# Side-chain swaps in a nanobody against bacterial acetaldehyde dehydrogenase

Target, a bacterial acetaldehyde dehydrogenase (possibly one domain of it): MADRKERVVATPAALALIEEIRAEHGDVLFHQSGGCCDGSVPMCYPAGEFRIGDNDILLGMAGGVPVYIGAAQGELWAHTQLILDAAPGRGGTFSLDNGRGTRFVTRGRVFTD

Starting nanobody: DVQLVESGGGLVQPGGSLRLSCAASGFTFDIYLLGWFRQAPGKEREFIGSISVRRGRPFYAVSEKGRFTISRDNSKNTLYLQMNSLRPEDTAVYYCAAADRSYSGPIKYYWGQGTLVTVSS

Structure prediction before any mutation:
């Protein structure tokens, strides 16, 4: 059951992919990309390179990695837990998971309250 | 305003080596990644690897298996792709790209025109 205290959780598959990427690149962050319709993609970037701005919020932590989202996009997730998962496929264009055969994906679970 | 121009492509024998260059110009403090991609005929564009702008750390698509090296000359704003042990399946148009995010704004990608690499006997 989704708990509002955990806005973001990660599956074992996502945690494994995070560890592979961190072993290669050091510290990373996630920015949940996309618009309101069908472009929501979790992007994994090197920490310190991708600038987090005033319109971004920290949604939560996944495997010790901060997960950010634009404030407006975050309101769309107000009732839904963000589940960071991994699946076969290609990652976003400049996301650190691209070209690995396994990519990050976002799944949702409605909060129970 | 960011412009990227690739050069160094050409015909090379299998097993050979080739070094591609990407000259970057235009002022932006928001470019955070530079990268190499390629597109073979009839295939989708494939990520090769990238390098972080501030720290200069390269990373590579797992499929490259150590044959390619990405480096950057910060003094010349030039990104390089050193390709060794080339195979016919490396034949493709190679693209340089930059990822830009203005402060809290949308992410933008800038692409070069591409340079053709042909690996053939």
């Amino acid at each position: 059951m989704a708990d509002r205290k955990e806005r973001v959780v990660a599956t074992p598959a996502a945690l494994a992919l995070i560890e592979e990427i961190r072993a290669e690149h050091g510290d990373v962050l996630f920015h949940q990309s996309g618009g309101c319709c069908d472009g929501s993609v979790p992007m994994c970037y090197p920490a310190g390179e991708f600038r987090i701005g005033d319109n971004d919020i920290l949604l939560g932590m996944a495997g010790g990695v901060p997960v950010y989202i634009g404030a407006a996009q975050g309101e769309l997730w107000a009732h839904t837990q963000l589940i960071l998962d991994a699946a076969p496929g290609r990652g976003g264009t400049f996301s650190l998971d691209n070209g690995r055969g396994t990519r990050f994906v976002t799944r949702g679970r409605v909060f129970t309250d | 305003d960011v412009q990227l121009v690739e050069s160094g492509g050409g015909l090379v024998q299998p097993g050979g080596s080739l070094r591609l260059s990407c000259a970057a110009s235009g002022f932006t403090f928001d470019i955070y990644l530079l990268g190499w991609f390629r597109q073979a005929p009839g295939k989708e564009r494939e990520f090769i690897g990238s390098i972080s702008v501030r720290r200069g750390r390269p990373f590579y698509a797992v499929s490259e298996k150590g044959r390619f090296t990405i480096s950057r000359d910060n003094s010349k704003n030039t990104l390089y792709l050193q390709m060794n042990s080339l195979r016919p399946e490396d034949t493709a148009v190679y693209y340089c790209a930059a990822a830009d995010r203005s402060y809290s704004g949308p992410i933008k990608y800038y692409w070069g025109q591409g340079t053709l690499v042909t690996v053939s006997s």

The site is mostly loops. One target stretch presents Glu49, Phe50 and Arg51, with Tyr45 and Asp56 nearby, and meets all three CDRs. Another, from target Arg90 to Arg100, includes Thr93 and Phe94 and meets both CDR and framework residues.

Numbering runs sequentially along each chain, with no antibody scheme, and residues belong to the binder unless marked as the target's. All structures and binding changes here are computed, not measured in the lab.

## F29I, A98Y and Y109Q

Modelled with the target, this variant seems a weaker binder than the starting design. Tyr109 lies against target Thr93 and Phe94, whereas glutamine keeps only the threonine contact. Tyr32 also loses its hydrogen bond and packing with target Tyr45. Positions 29 and 98 make little or no contact either way, so lost aromatic packing is a plausible cause, though no swap is isolated.

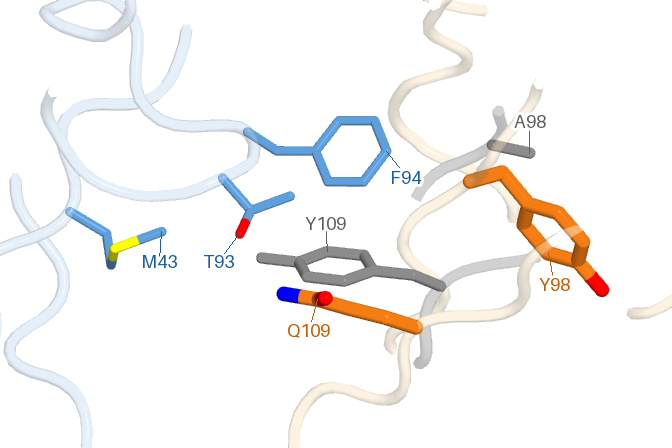
Y109Q and A98Y near target Met43, Thr93 and Phe94, with old side chains gray, new ones orange and target residues blue. Each close-up shows one of several predicted models, with close polar atoms joined by dashes; some don't hold up in repeat predictions, and the text doesn't count them.

## G35S, R55V, A97V and S104Y

Carrying these swaps, the nanobody is expected to bind far more weakly than the starting design. It cannot be placed reliably, so only the old contacts offer clues. Gly35 grazes target Phe94 and Ala97 rests against it, and enlarging them may crowd the ring. Tyrosine may also fit poorly where Ser104 hydrogen-bonds to the backbone of target Asn55.

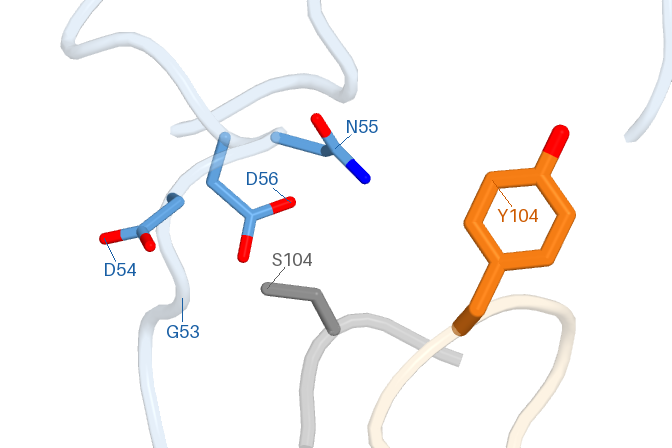
S104Y, overlaid on the earlier pose, near target Gly53, Asn55 and Asp56.

## Y32L, R54L, Y103S and P106R

With these swaps in place, predicted binding rises, making this the best design so far. Leu32 keeps contact with target Phe50 while giving up tyrosine's hydrogen bond to target Tyr45. Leu54 trades a backbone hydrogen bond to target Glu49 for packing against that residue and target Arg51. Removing a positive charge near a target arginine may help. Ser103 and Arg106 have no lasting contacts, but all four swaps carry forward.

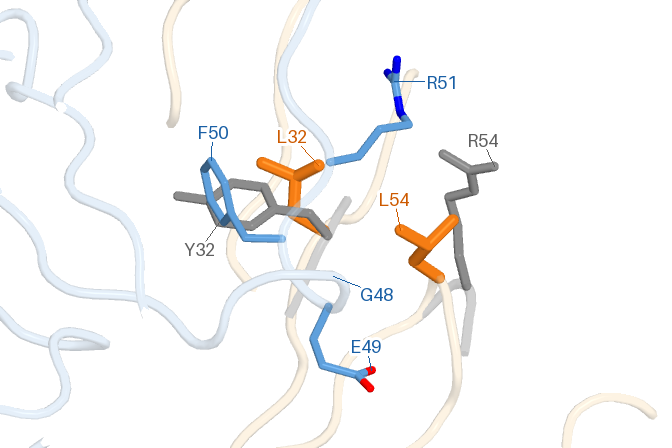
Y32L and R54L near target Glu49, Phe50 and Arg51, with the old binder overlaid on the new pose.

## L32R, L34I, L54Y and A97I

If these swaps are introduced, the predicted verdict is a large impairment, with no dependable placement. Arg32 puts a charge where leucine met the nonpolar ring of target Phe50, and Ile97 adds a branched side chain beside target Phe94. Either could disturb the fit, as could the other two swaps.

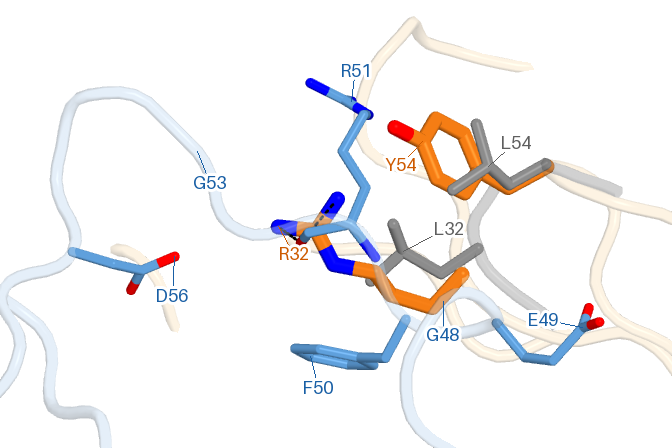
L32R and L54Y near target Glu49, Phe50, Arg51 and Asp56.

## L34W, G35E, S52H and L54K

All told, this variant is expected to bind far more weakly, and its position on the target is uncertain. Glu35 could force a charge against target Phe94, while histidine replaces the small Ser52 hydroxyl that hydrogen-bonds to target Glu49. A bulky Trp34 might also strain the nanobody's own fold.

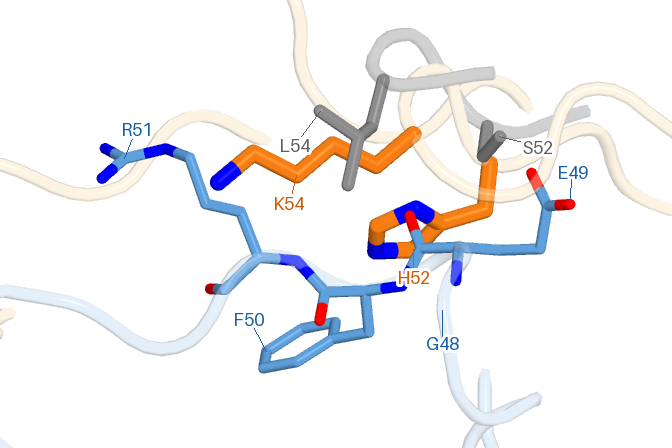
L54K and S52H, superimposed on the earlier pose, near target Gly48 through Arg51.

## L33F, L54R, R101K and Y109D

In the model, this variant engages the target far less strongly than the best design so far. In that design, Tyr109 hydrogen-bonds to target Asp38 and touches target Cys37, Thr93 and Phe94. Asp109 holds only the threonine, and its charge may be unwelcome near target Asp38. Lys101 preserves the salt bridge to target Asp56, Phe33 adds contact with target Phe50, and Arg54 exchanges packing for a bond to the backbone of target Gly48.

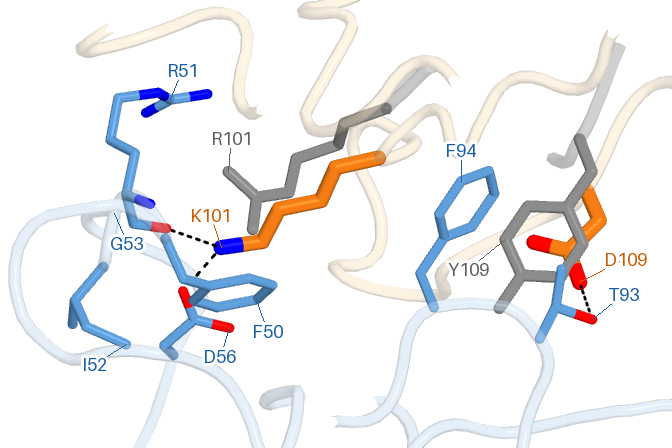
R101K and Y109D with target Phe50, Arg51, Asp56, Thr93 and Phe94.

## G35D, S52E and A98T

Modelled in complex, this variant looks a much weaker binder and finds no convincing pose. Both new acids are suspects. Glu52 would face target Glu49, turning a hydrogen bond into likely repulsion, and Asp35 would sit by hydrophobic target Phe94, which Ala98 also only brushes.

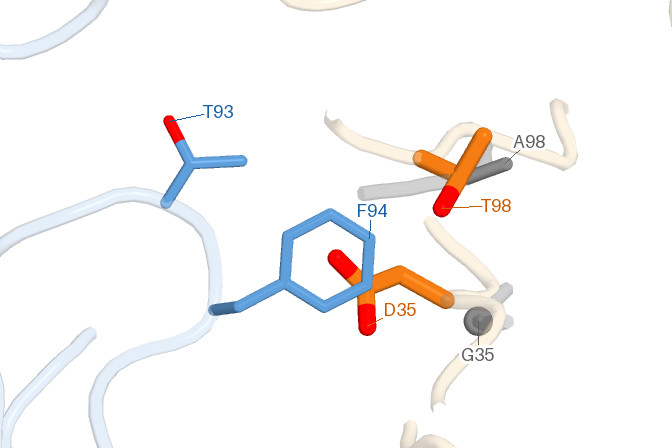
G35D and A98T, placed on the earlier pose, beside target Thr93 and Phe94.

## R57W, S104A and Y109A

With these swaps, the nanobody is predicted to be a far weaker binder than the best design so far. Ala109 is too short to keep any of tyrosine's contacts, including the hydrogen bond to target Asp38. Trp57 still touches target Glu49 but cannot replace arginine's salt bridge to it. These losses seem likelier causes than the swap at Ser104, by now only a marginal contact.

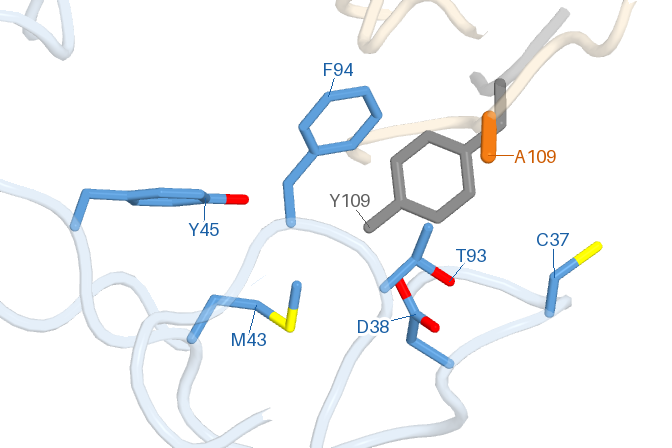
Y109A among target Cys37, Asp38, Thr93 and Phe94.

## D30A, G35Q, S104P and I107V

With this set in place, computed binding falls sharply, leaving no trustworthy pose. Ala30 cannot form the salt bridge from Asp30 to target Arg51, and Gln35 adds bulk near target Phe94. Proline may also reshape CDR3. Any effect of shortening Ile107, which leans on target Phe50, is hidden among these changes.

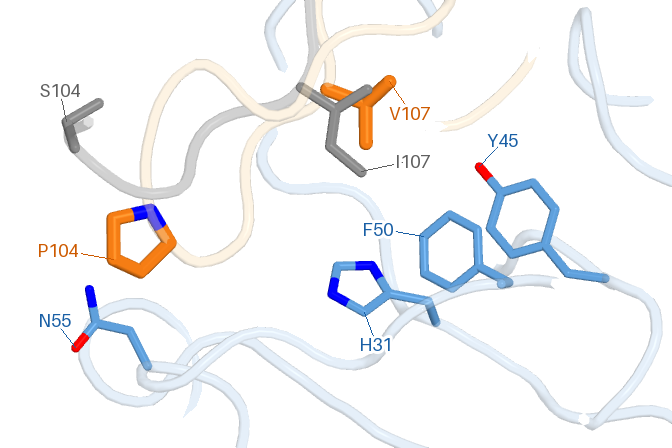
I107V and S104P, overlaid on the earlier pose, with target His31, Tyr45, Phe50 and Asn55.

## R101M, S104N and Y109F

If these swaps go in, the forecast for binding is severe impairment. Arg101 pairs with target Asp56 and hydrogen-bonds to the backbone of target Arg51, and uncharged methionine does neither. Phe109 retains most of tyrosine's packing but lacks the hydroxyl that bonds to target Asp38. Nonpolar bulk appears a poor substitute for these polar links.

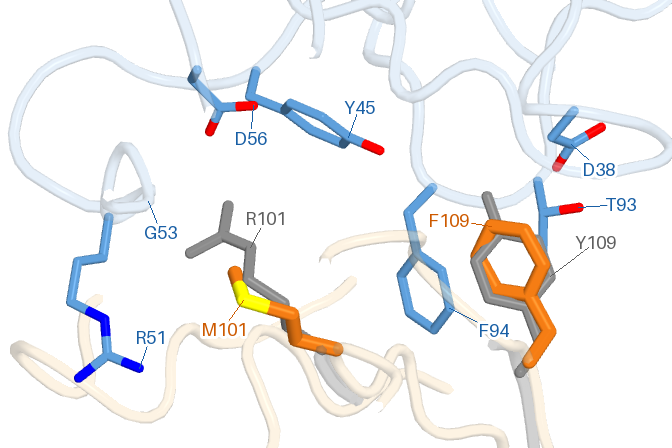
Y109F and R101M with target Asp38, Arg51, Asp56, Thr93 and Phe94.

## S50R, F59Y, A99I and Y109F

Overall, this variant is predicted to bind much more weakly. Arg50 and Ile99 still touch target Phe94, as their smaller predecessors do, but may crowd it. Phe109 again loses the bond to target Asp38, and Tyr59 shifts from target Pro46 and Glu49 to target His25. The contacts do not single out one cause.

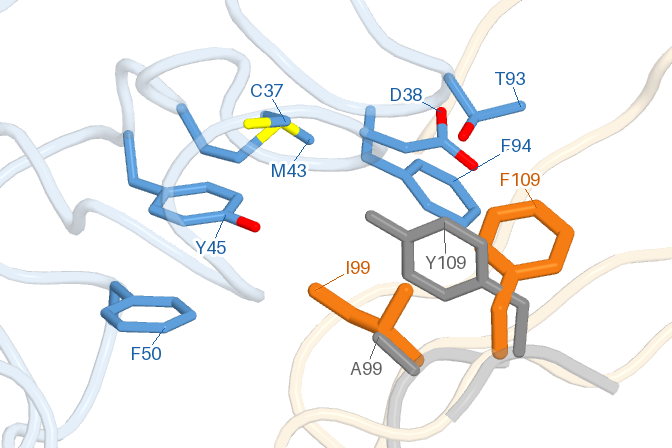
Y109F and A99I near target Asp38, Tyr45, Thr93 and Phe94.

## D30E, L54Q, R101W and I107P

This variant is computed to engage the target far less strongly than the best design so far, and it has no reliable placement. Tryptophan cannot reproduce the salt bridge from Arg101 to target Asp56. Proline may distort the loop where Ile107 meets target Phe50, and the other swaps alter Asp30 and Leu54, both of which contact target Arg51.

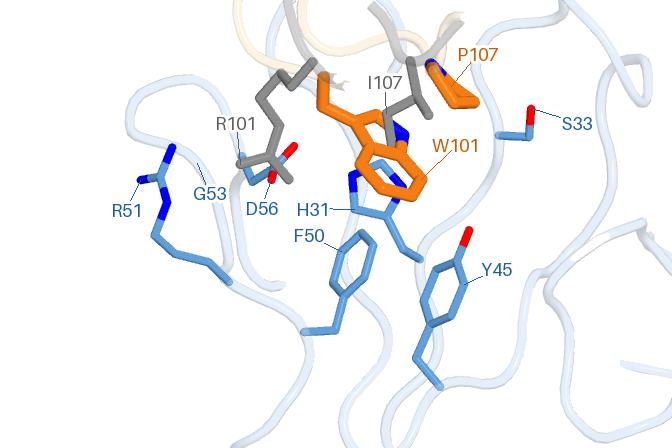
R101W and I107P, superimposed on the earlier pose, near target Phe50, Arg51 and Asp56.

## D30V, L54Y, R55K and K108L

In the modelled complex, this variant appears to be a weaker binder. Val30 gives up the salt bridge to target Arg51, Tyr54 loses touch with target Glu49, and Lys55 drops arginine's bond to the backbone of target Gly48. Leu108 also loses lysine's contact with target Cys36. These losses may simply add up.

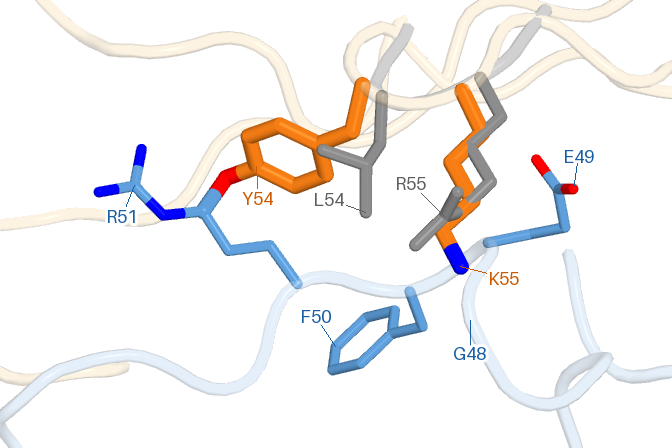
L54Y and R55K beside target Gly48, Glu49, Phe50 and Arg51.

## R57T, A98V, K108Y and Y109L

Carrying this set, the nanobody is predicted to bind less well than the best design so far. Thr57 makes a hydrogen bond to target Glu49 in place of a salt bridge. Leu109 stays against target Thr93 and Phe94 but leaves target Cys37 and Asp38, and Tyr108 misses target Cys36. Poorer pairing with the two target acids could explain the decline.

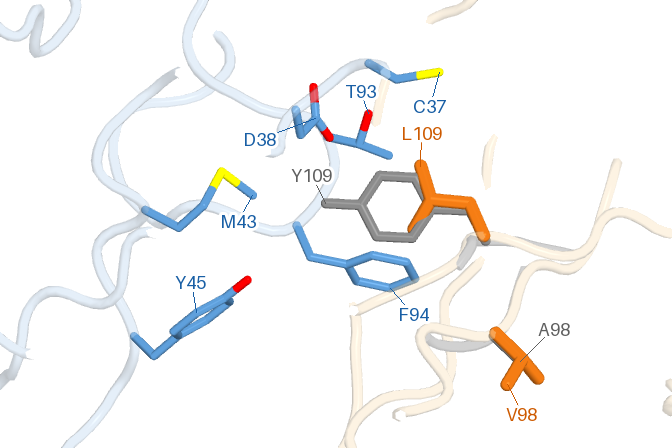
Y109L and A98V near target Cys37, Asp38, Thr93 and Phe94.

## R55K, A97L, R101N and I107L

With these swaps made, predicted binding drops steeply, and the nanobody adopts a different pose. Leu97 now meets target Leu76 instead of Phe94, Asn101 meets target Arg107, and Leu107 lies against target Trp77 and Leu82. Extra bulk at 97 and the lost charge at 101 may disfavor the original site, and the new contacts apparently do not compensate.

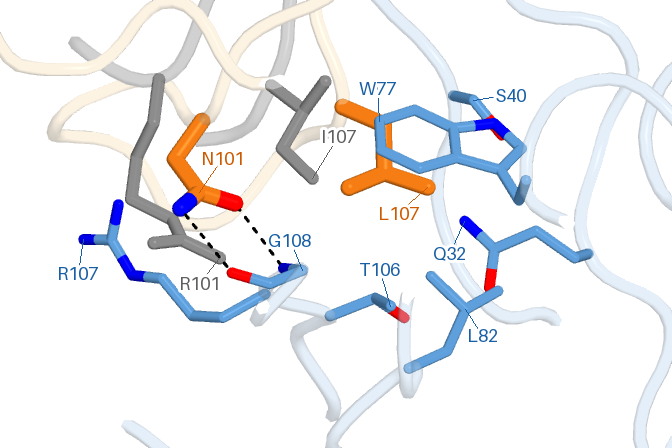
I107L and R101N near target Ser40, Trp77, Leu82 and Arg107, with the old binder overlaid on the new pose.

## P58T, I107V and Y109N

If these swaps are introduced, the predicted verdict is improvement, and all three join the best design so far. Asn109 hydrogen-bonds to both target Asp38 and Thr93 while still touching target Phe94. Its short, neutral amide may suit these polar partners better than the longer glutamine or charged aspartate tried earlier. Val107 keeps contact with target Phe50 and Thr58 has no regular partner, but either could share the credit.

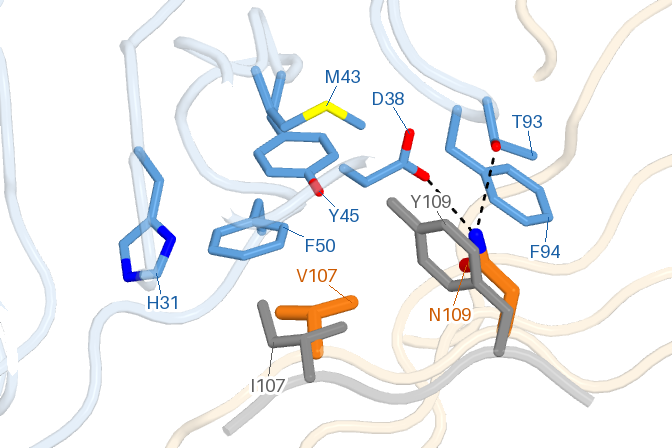
Y109N and I107V with target Asp38, Phe50, Thr93 and Phe94.

## L34I, G35I and A99Y

Taken together, these swaps are expected to weaken binding greatly, and no credible pose emerges. Leu34 and Gly35 skim target Phe94, and Ala99 sits directly against it. Isoleucine at 35 and tyrosine at 99 plausibly fill the space that the target's ring needs.

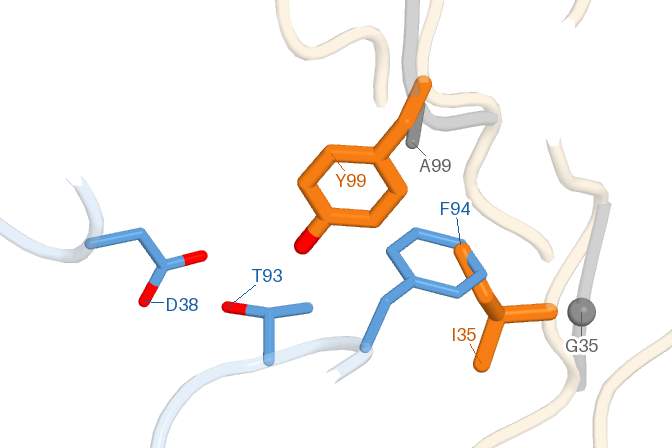
A99Y and G35I, placed on the earlier pose, near target Asp38, Thr93 and Phe94.

## F29S, L32A, L33F and D100A

In the model, this variant engages the target more strongly than the best design so far, so its swaps are kept. Leu33 touches target Tyr45 and Phe94, and the broader Phe33 also reaches target Pro46, Glu49 and Phe50. Ala32 still meets target Phe50, while positions 29 and 100 have no steady contacts. L33F also appeared in an earlier variant predicted to bind far worse, so any benefit may need the smaller neighbor at 32 or may have been masked there.

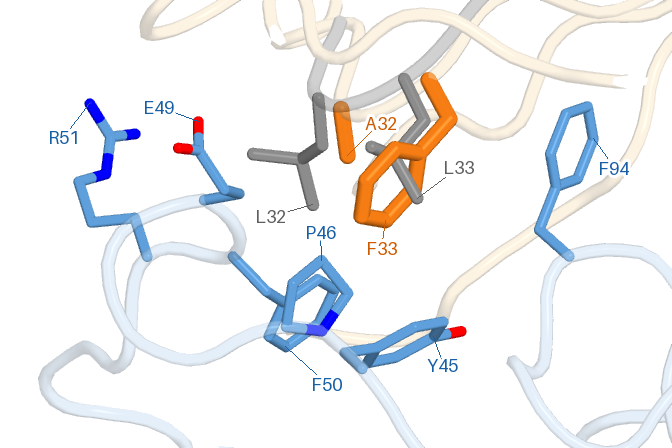
L33F and L32A among target Tyr45, Pro46, Glu49, Phe50 and Phe94.

## The final design and what the predictions favor

The overall best is this last variant, predicted to bind far better than the start. It carries F29S, Y32A, L33F, R54L, P58T, D100A, Y103S, P106R, I107V and Y109N.

Final sequence: DVQLVESGGGLVQPGGSLRLSCAASGFTSDIAFLGWFRQAPGKEREFIGSISVLRGRTFYAVSEKGRFTISRDNSKNTLYLQMNSLRPEDTAVYYCAAAARSSSGRVKNYWGQGTLVTVSS

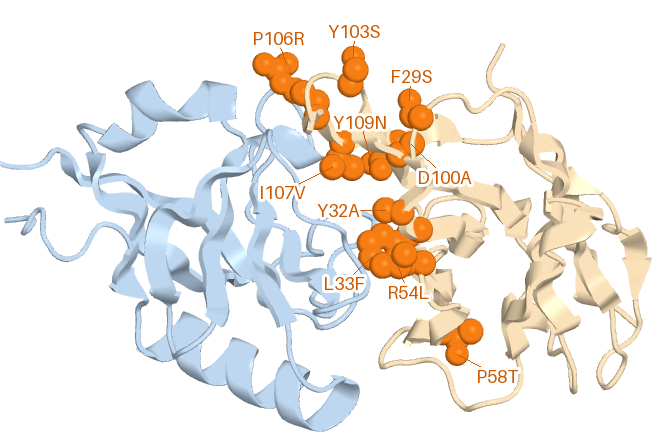
The final complex, with the target pale blue, the binder pale orange and side chains that differ from the start as orange spheres.

Every variant combines swaps, so preferences at single positions are inferences. The predictions chiefly favor leaving room for target Phe94, with small Gly35, Ser50, Ala97 and Ala99 alongside aromatic Phe33 and Phe37. Every variant that enlarges one of those small residues fares far worse.

Around target Phe50, they favor nonpolar side chains at 32, 33 and 107. The target's acids appear to want polar partners: Ser52 for target Glu49, with Arg57 alongside, Arg101 for target Asp56, and a neutral hydrogen-bond donor at 109 for target Asp38, with asparagine also reaching target Thr93.

On these predictions, avoid bulk or charge in the hollow for target Phe94, acids facing target Asp38 or Glu49, and replacing Arg101.